# Reading the interface between a minibinder and N-alpha-acetyltransferase 40

The target, N-alpha-acetyltransferase 40 from Vibrio ishigakensis: MTFEPITQDEWPQIFAIYKQALFEHVKAVFGWDEAFQKQRLAQEYDQKWFHWLYHSRDKVGLVCFKPTAHSLHLHLLILLPDYQEQGLGKGVMQLIERLALESQKTSVTLSSFTRNQSAIRFYQKLNYQITEQDSDFISMQKLISD

The starting binder, 74 residues long: MVRKKLRELMRPIRRYLREMRQELREIEDSGDLSDDEVARHLEEIAEDAEAFMQVVEQQLESIIRLAREEARRQ

Computed backbone of the complex, before any changes:
């Protein structure tokens, strides 16, 4: 399983994938104004943080991660519909954790919407722990040094 | 409608500030970064903050226009 950086001309596809995967959560928490959400995605996230996820030569998903001073921060993990519920999520997180270690980071961090309990349970099964929580957002972390 | 859009703007702001604070805390707590490394990380954070503030400003302009339209209808 590998990551491949997106190219600049692929950016419109990224918003479509983001909307398909996250519309119900984003609508529930932020509300959905399409122009606002396009602008927020484009300006809040740098294109260089986005990668295609490949498994056995298939493009199976999209990831967005940002290196910080001591961590690799996962903004988005999206599996395309045809590749969901096949156990690929664990393999993706293992790849992210290996990349963080190779990049001399001491942790992997992420945020999830509080309402998205299935994502939170998924990360907890992978030994991510809650570090901060409010009514809308949960921050989670896994230490990977050593 | 105006107040609903204002509430919907406040949540992305809160999420952004939480993430920025976490990044700044990592830099504050680091003993292993040189001054040049700290400056590079801070420059990236500042660029991200400028981009995010443009989003907030444009959405505020949209909400202001809506509020003025509602005031004229009353």
């Amino acid at each position: 399983m590998t990551f491949e950086p997106i190219t600049q001309d692929e950016w419109p596809q990224i918003f479509a994938i983001y909307k398909q995967a996250l519309f119900e959560h984003v609508k529930a928490v932020f509300g959905w104004d399409e122009a606002f959400q396009k602008q927020r995605l484009a300006q809040e996230y740098d294109q260089k943080w986005f990668h295609w996820l490949y498994h056995s030569r298939d493009k199976v998903g999209l990831v967005c991660f940002k290196p910080t001073a001591h961590s690799l921060h996962l903004h988005l993990l999206i599996l395309l519909p045809d590749y969901q519920e096949q156990g690929l999520g664990k393999g993706v997180m293992q790849l992210i954790e290996r990349l963080a270690l190779e990049s001399q980071k001491t942790s992997v961090t992420l945020s999830s919407f509080t309402r998205n309990q299935s994502a939170i349970r998924f990360y907890q099964k992978l030994n991510y722990q809650i570090t901060e929580q409010d009514s809308d957002f949960i921050s989670m972390q896994k230490l990977i040094s050593d | 409608m105006v107040r609903k859009k204002l509430r919907e703007l406040m949540r992305p702001i809160r999420r952004y500030l939480r993430e920025m604070r976490q990044e700044l805390r990592e830099i504050e707590d680091s003993g292993d970064l040189s001054d040049d490394e700290v400056a590079r990380h801070l420059e990236e954070i500042a660029e991200d903050a400028e981009a995010f503030m443009q989003v907030v400003e444009q959405q505020l302009e949209s909400i202001i226009r809506l509020a003025r339209e509602e005031a004229r209808r009353q």

The binder lays two helices against the target. Helix 1 runs from the target's aromatic Phe30 and Phe36, past its acidic Glu132, Asp134 and Asp136, to its Thr68–Ser71 turn. Helix 2 meets the target's Gln39, Gln43 and Lys66.

All structures and binding effects here are model predictions, so experiments might show something different.

## 1. Arg11Trp + Arg14Trp + Gln59Tyr

Binder Arg11 hydrogen-bonds to the target's Val29 backbone and pairs with its Asp136. Binder Arg14 pairs with target Asp134 and Asp136, while Gln59 rests on target Phe36.

After these swaps, predicted affinity is lower, and the starting design stays. The mutant has no reliable pose, but losing two positive charges beside the aspartates is a plausible cause.

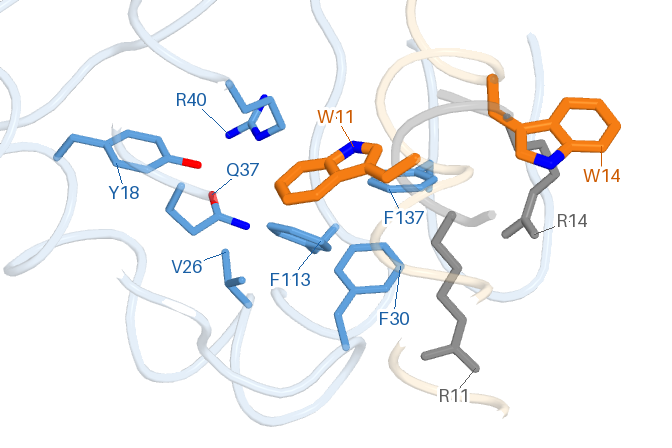
Arg11Trp and Arg14Trp near target Phe30, Arg40 and Phe137, with old side chains gray, new ones orange and target residues blue. Throughout, dashed lines are the polar contacts of just the one model drawn; the discussion ignores those that don't recur across predictions.

## 2. Glu8Asp + Arg18Tyr + Glu26Asp

Binder Glu8 lies against target Phe30 and Gly31, and Arg18 forms salt bridges with target Glu132 and Asp134. Binder Glu26 hydrogen-bonds along the target's Thr68–Ser71 turn.

This combination is a large predicted setback and is dropped. With no dependable placement to inspect, I can't separate the lost charge from the two shortened side chains.

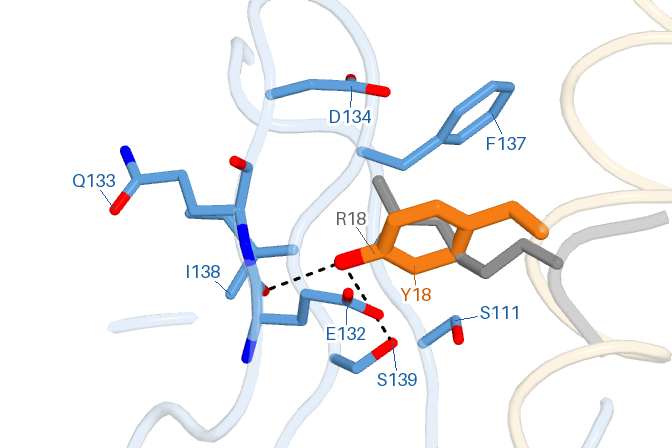
Arg18Tyr with target Glu132, Asp134, Phe137 and Ser139.

## 3. Arg18Glu

Here binder Arg18 changes alone. Besides its salt bridges, it touches target Phe137 and hydrogen-bonds to target Ser139.

Computed binding falls far below the starting design, so arginine stays. The pose is uncertain, but a carboxylate facing target Glu132 and Asp134 would presumably turn attraction into repulsion.

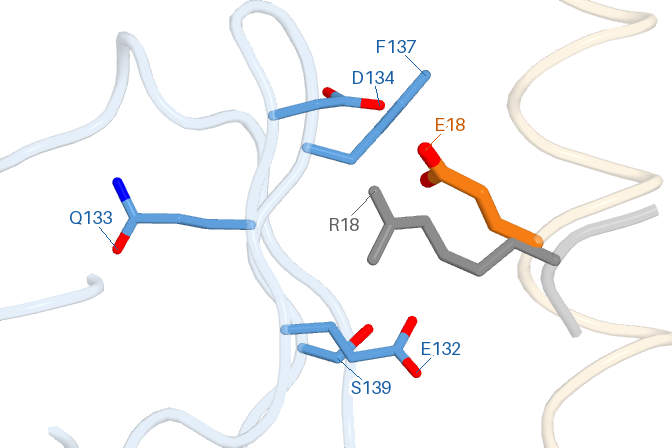
Arg18Glu beside target Glu132, Asp134 and Ser139.

## 4. Arg11Lys

Binder Arg11 lies across target Val29 and Phe30, bonding to the Val29 backbone and pairing with Asp136.

After Arg11Lys, predicted affinity is higher, and this becomes the best design so far. Lysine makes the same contacts, so they don't explain the gain. Its slimmer tip may simply fit more easily.

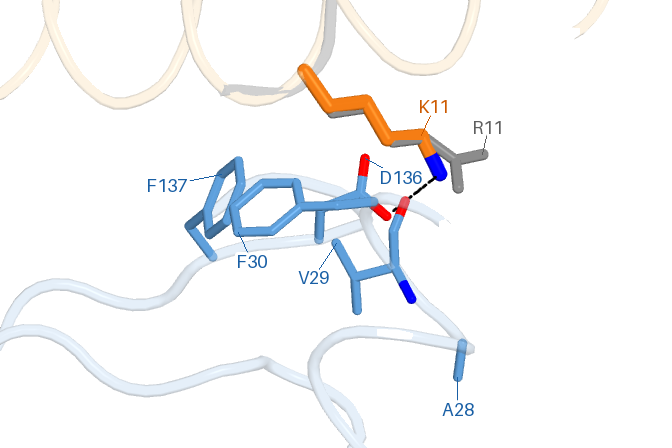
Arg11Lys among target Val29, Phe30 and Asp136.

## 5. Pro12His + Gln22Phe + Asp29Asn

Binder Pro12 sits against target Phe30, Phe36 and Arg40, and Gln22 hydrogen-bonds to target Glu132 and Ser139. Binder Asp29 has no lasting contact.

The prediction is an improvement, and all three swaps are carried forward. His12 keeps proline's neighbours, while Phe22 trades the hydrogen bonds for contact with target Thr109. A few contacts near the binder's N-terminus are lost. Removing a proline may steady helix 1, and the phenyl ring may cover more surface, but neither is tested alone.

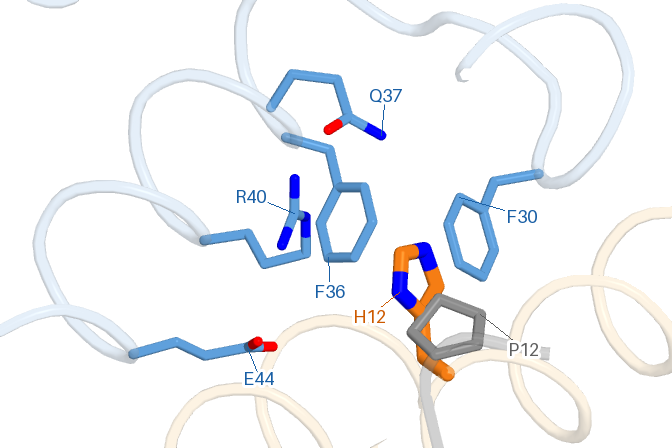
Pro12His against target Phe30, Phe36 and Arg40.

## 6. Glu8Gln + His12Gln + Glu26Asp

Binder Glu8 touches target Phe30, and His12 touches target Phe30, Phe36 and Arg40. Binder Glu26 bonds to both side chains and backbone in the target's turn.

Modelled binding is down against the best design so far, and the mutant is set aside. Gln8 still meets Phe30, but Gln12 loses Arg40. Asp26 bonds only to target His70, suggesting it is too short to span the turn. Either loss could matter.

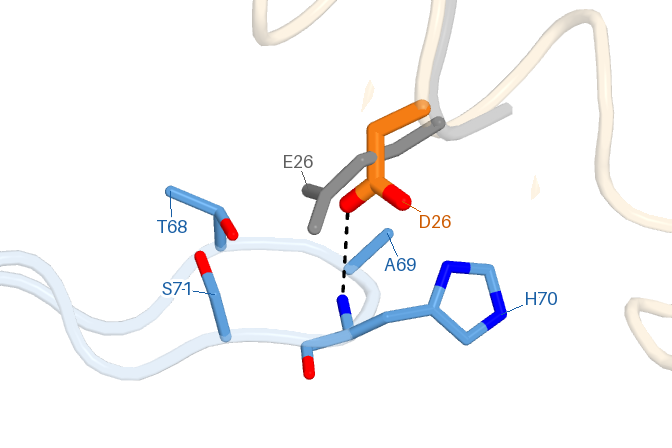
Glu26Asp at target Thr68, Ala69, His70 and Ser71.

## 7. Tyr16Phe + Glu19Gln

Binder Tyr16 makes no steady target contact, and Glu19 only grazes target His73 and His75.

With this pair, predicted affinity rises, and both swaps are kept. Gln19 settles against His73, while Phe16 stays off the target. On helix 2, Asp48 gains contact with target Trp49 and Gln54 bonds to target Gln43. A neutral amide may suit this generally acidic surface, though Phe16 could contribute indirectly.

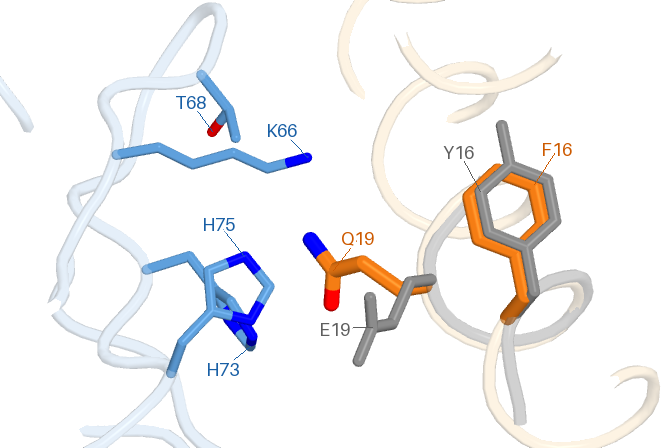
Glu19Gln and Tyr16Phe near target Lys66, His73 and His75.

## 8. His12Glu + Ala51Ile

Binder His12 nestles among target Phe30, Phe36 and Arg40, while Ala51 scarcely reaches target Gln43.

These swaps amount to a predicted setback and are not kept. Ile51 does reach Gln43, but Glu12 retains only Phe30, and the new contacts of binder Asp48 and Gln54 disappear. A carboxylate probably suits the aromatic patch poorly, although isoleucine's bulk may also disturb helix 2.

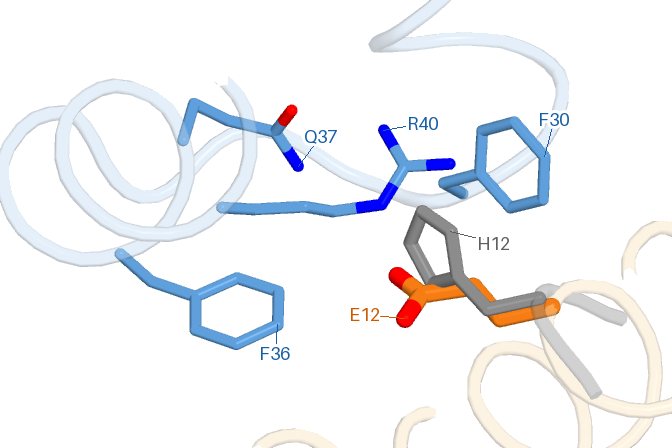
His12Glu with target Phe30, Phe36 and Arg40.

## 9. Glu26Leu + Ile27Val

Binder Glu26 hydrogen-bonds to the target's Thr68 and Ser71 side chains and its backbone from Ala69 to Ser71. Binder Ile27 just brushes target Ala69.

Computed binding drops far below the best design so far, which stands. No trustworthy pose emerges. I suspect position 26, since leucine's side chain cannot accept hydrogen bonds, but the pair doesn't isolate it.

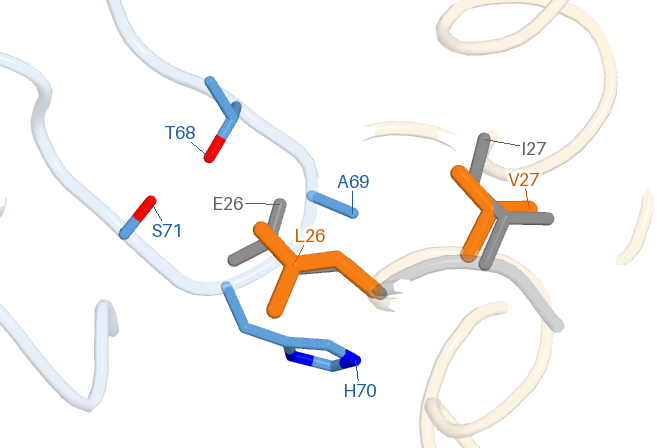
Glu26Leu and Ile27Val overlaid on the earlier design's pose, beside target Thr68 to Ser71.

## 10. Arg18Lys + Glu23Leu + Asp48Glu

Binder Arg18 holds target Glu132 and Asp134 and makes several nearby hydrogen bonds. Binder Glu23 and Asp48 both pair with target Lys66.

After these swaps, predicted affinity is much lower, and none is kept. The mutant cannot be placed with confidence. Lysine keeps the charge but lacks arginine's broad bonding head, and both partners of Lys66 change too, so the cause stays open.

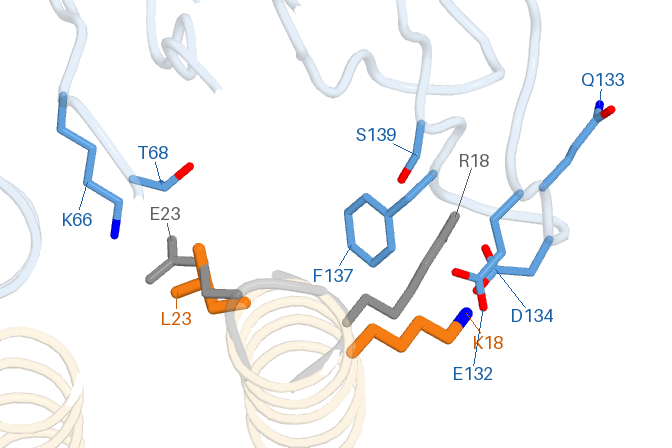
Arg18Lys and Glu23Leu overlaid on the earlier design's pose, with target Lys66, Thr68, Glu132 and Asp134.

## 11. Glu23Asp

Binder Glu23 pairs with target Lys66 and leans on target Thr68.

This one-carbon shortening is a predicted setback, so glutamate stays. Asp23 loses the salt bridge and hardly meets Thr68. The charge is unchanged, which points to reach as the problem.

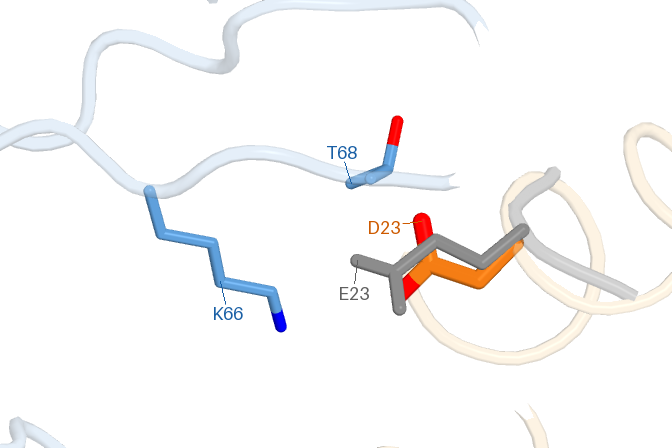
Glu23Asp beside target Lys66 and Thr68.

## 12. Arg14Ile + Asp32Glu + Leu33His

Binder Arg14 bridges target Asp134 and Asp136. In the binder's loop, Asp32 hydrogen-bonds to target His70, and Leu33 skims target Ala69 and His70.

Modelled binding is down, and the best design so far is unchanged. Glu32 loses its bond to His70, but binder His33 and Ser30 each gain one. Ile14 gives up both salt bridges, which seems the likelier cost.

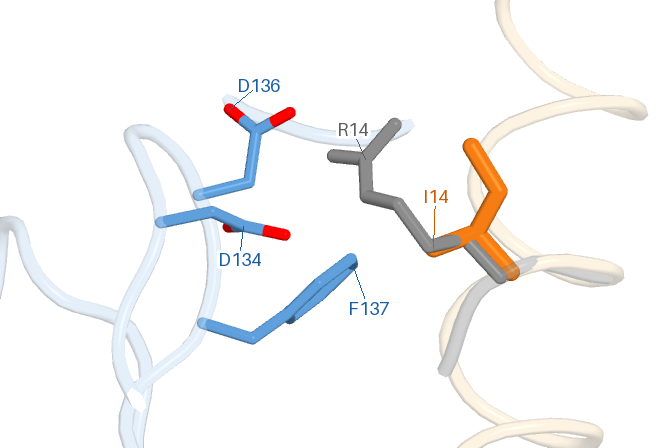
Arg14Ile near target Asp134, Asp136 and Phe137.

## 13. Lys11Glu

Binder Lys11 links the target's Val29 backbone to its Asp136 while lying against its Phe30 and Phe137.

After Lys11Glu, predicted affinity is far lower, so lysine stays. Glu11 still touches the rings, but it loses the backbone bond and salt bridge and sits near Asp134 and Asp136. Repulsion probably outweighs the few contacts gained toward the binder's N-terminus.

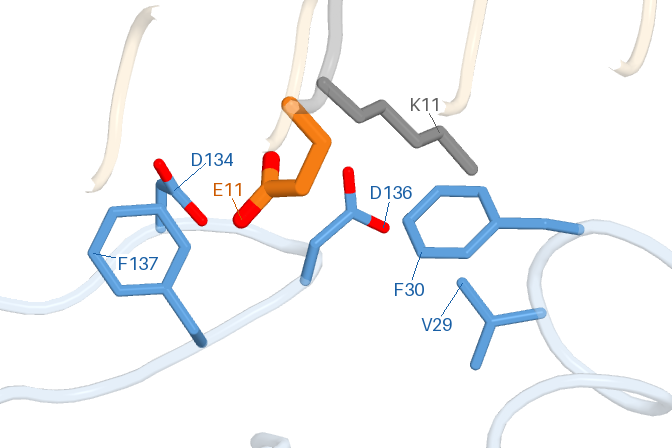
Lys11Glu with target Val29, Phe30, Asp134 and Asp136.

## 14. Glu8Asn + Glu47Lys + Ser62Thr

Binder Glu8 rests on target Phe30, while Glu47 and Ser62 have no consistent target partners.

Together the swaps give a predicted improvement and are carried forward. Asn8 adds a hydrogen bond to the Phe30 backbone. Lys47 pairs with target Asp46, despite lying near target Lys48, and Thr62 remains out of contact. Either new interaction could account for the gain.

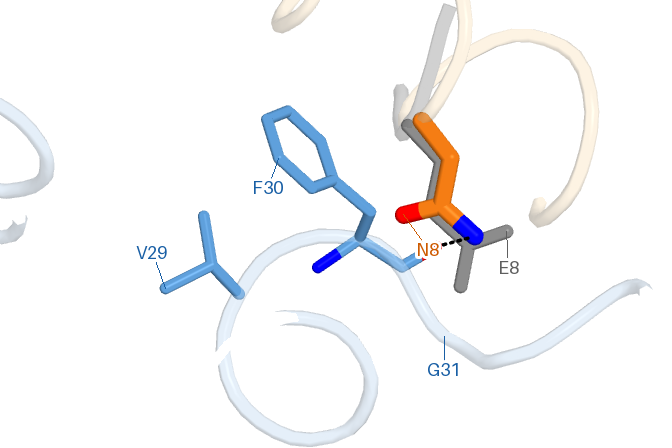
Glu8Asn beside target Val29, Phe30 and Gly31.

## 15. Arg18Asp

Binder Arg18 pairs with target Glu132 and Asp134 and bonds to the target's Phe137 backbone.

Computed binding is down against the best design so far, and arginine is retained. Asp18 loses those interactions and puts a negative charge near both acids, supporting the repulsion inferred for glutamate here.

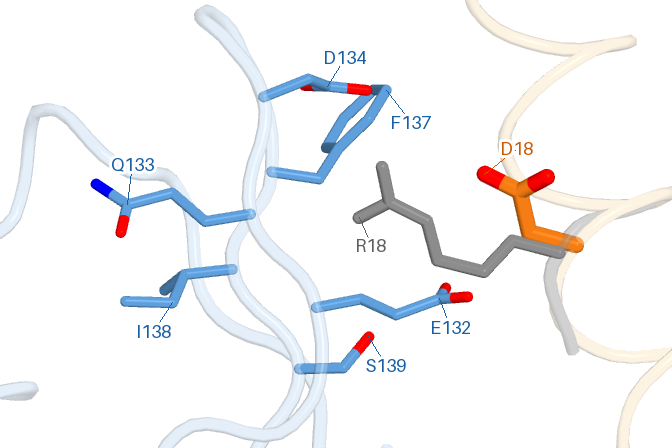
Arg18Asp facing target Glu132, Asp134 and Phe137.

## 16. His12Tyr + Gln59Arg

Binder His12 contacts target Phe30, Phe36 and Arg40 and now also hydrogen-bonds to target Gln37. Binder Gln59 lies on Phe36.

With these swaps, predicted affinity is about the same, so the best design so far stays. Tyr12 reproduces histidine's contacts, suggesting that either polar ring will serve. Arg59 gains a salt bridge to target Asp33 as binder Lys5 loses its own, perhaps an even trade.

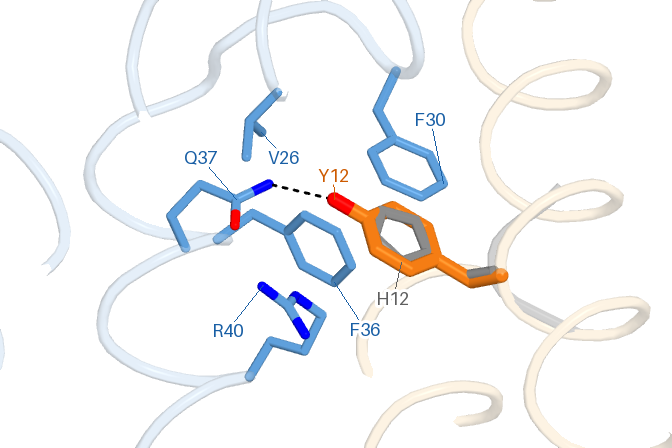
His12Tyr among target Phe30, Phe36, Gln37 and Arg40.

## 17. Glu26Leu

Binder Glu26, with its hydrogen bonds across the target's Thr68–Ser71 turn, now changes alone.

The result is a large predicted setback, and glutamate stays. Leu26 makes only glancing contact with the turn. Its similar size apparently cannot replace a carboxylate, and this swap could by itself explain the result of mutant 9.

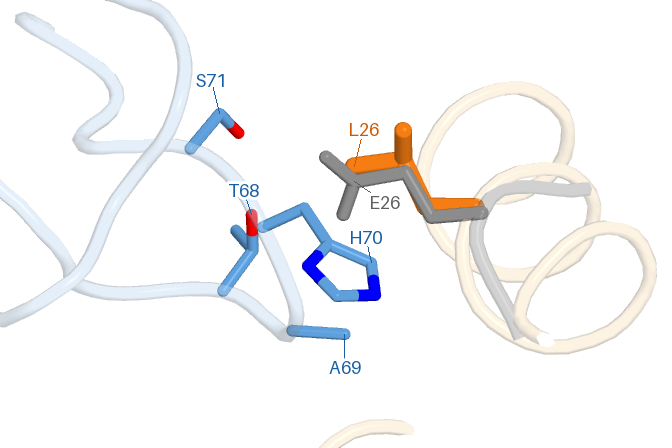
Glu26Leu at target Thr68, Ala69, His70 and Ser71.

## What this target wants

The best design overall is mutant 14, with a confidently modelled interface and far better predicted binding than the start. It carries Glu8Asn + Arg11Lys + Pro12His + Tyr16Phe + Glu19Gln + Gln22Phe + Asp29Asn + Glu47Lys + Ser62Thr.

Its sequence: MVRKKLRNLMKHIRRFLRQMRFELREIENSGDLSDDEVARHLEEIAKDAEAFMQVVEQQLETIIRLAREEARRQ

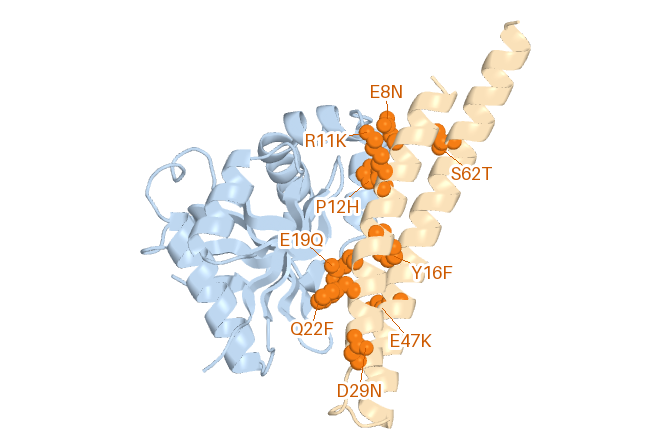
The final complex, with the target pale blue, the binder pale orange and side chains that differ from the start as orange spheres.

The predictions favor positive charge on helix 1 facing the target's Glu132, Asp134 and Asp136: lysine at binder position 11, arginine at 18 and probably arginine at 14. They also favor glutamate at binder positions 23 and 26, long enough to reach the target's Lys66 and to hydrogen-bond across its Thr68–Ser71 turn.

Other preferences come from combined swaps and are less certain. Binder position 12 seems to suit a polar ring, histidine or tyrosine, against target Phe30 and Phe36. The favored design also has binder Asn8 at the target's Phe30 backbone, Gln19 on target His73, Phe22 on target Thr109 and Lys47 beside target Asp46.

The predictions argue most clearly against acids at binder positions 11 and 18, shortening Glu23, and replacing Glu26 with a hydrophobic side chain such as leucine.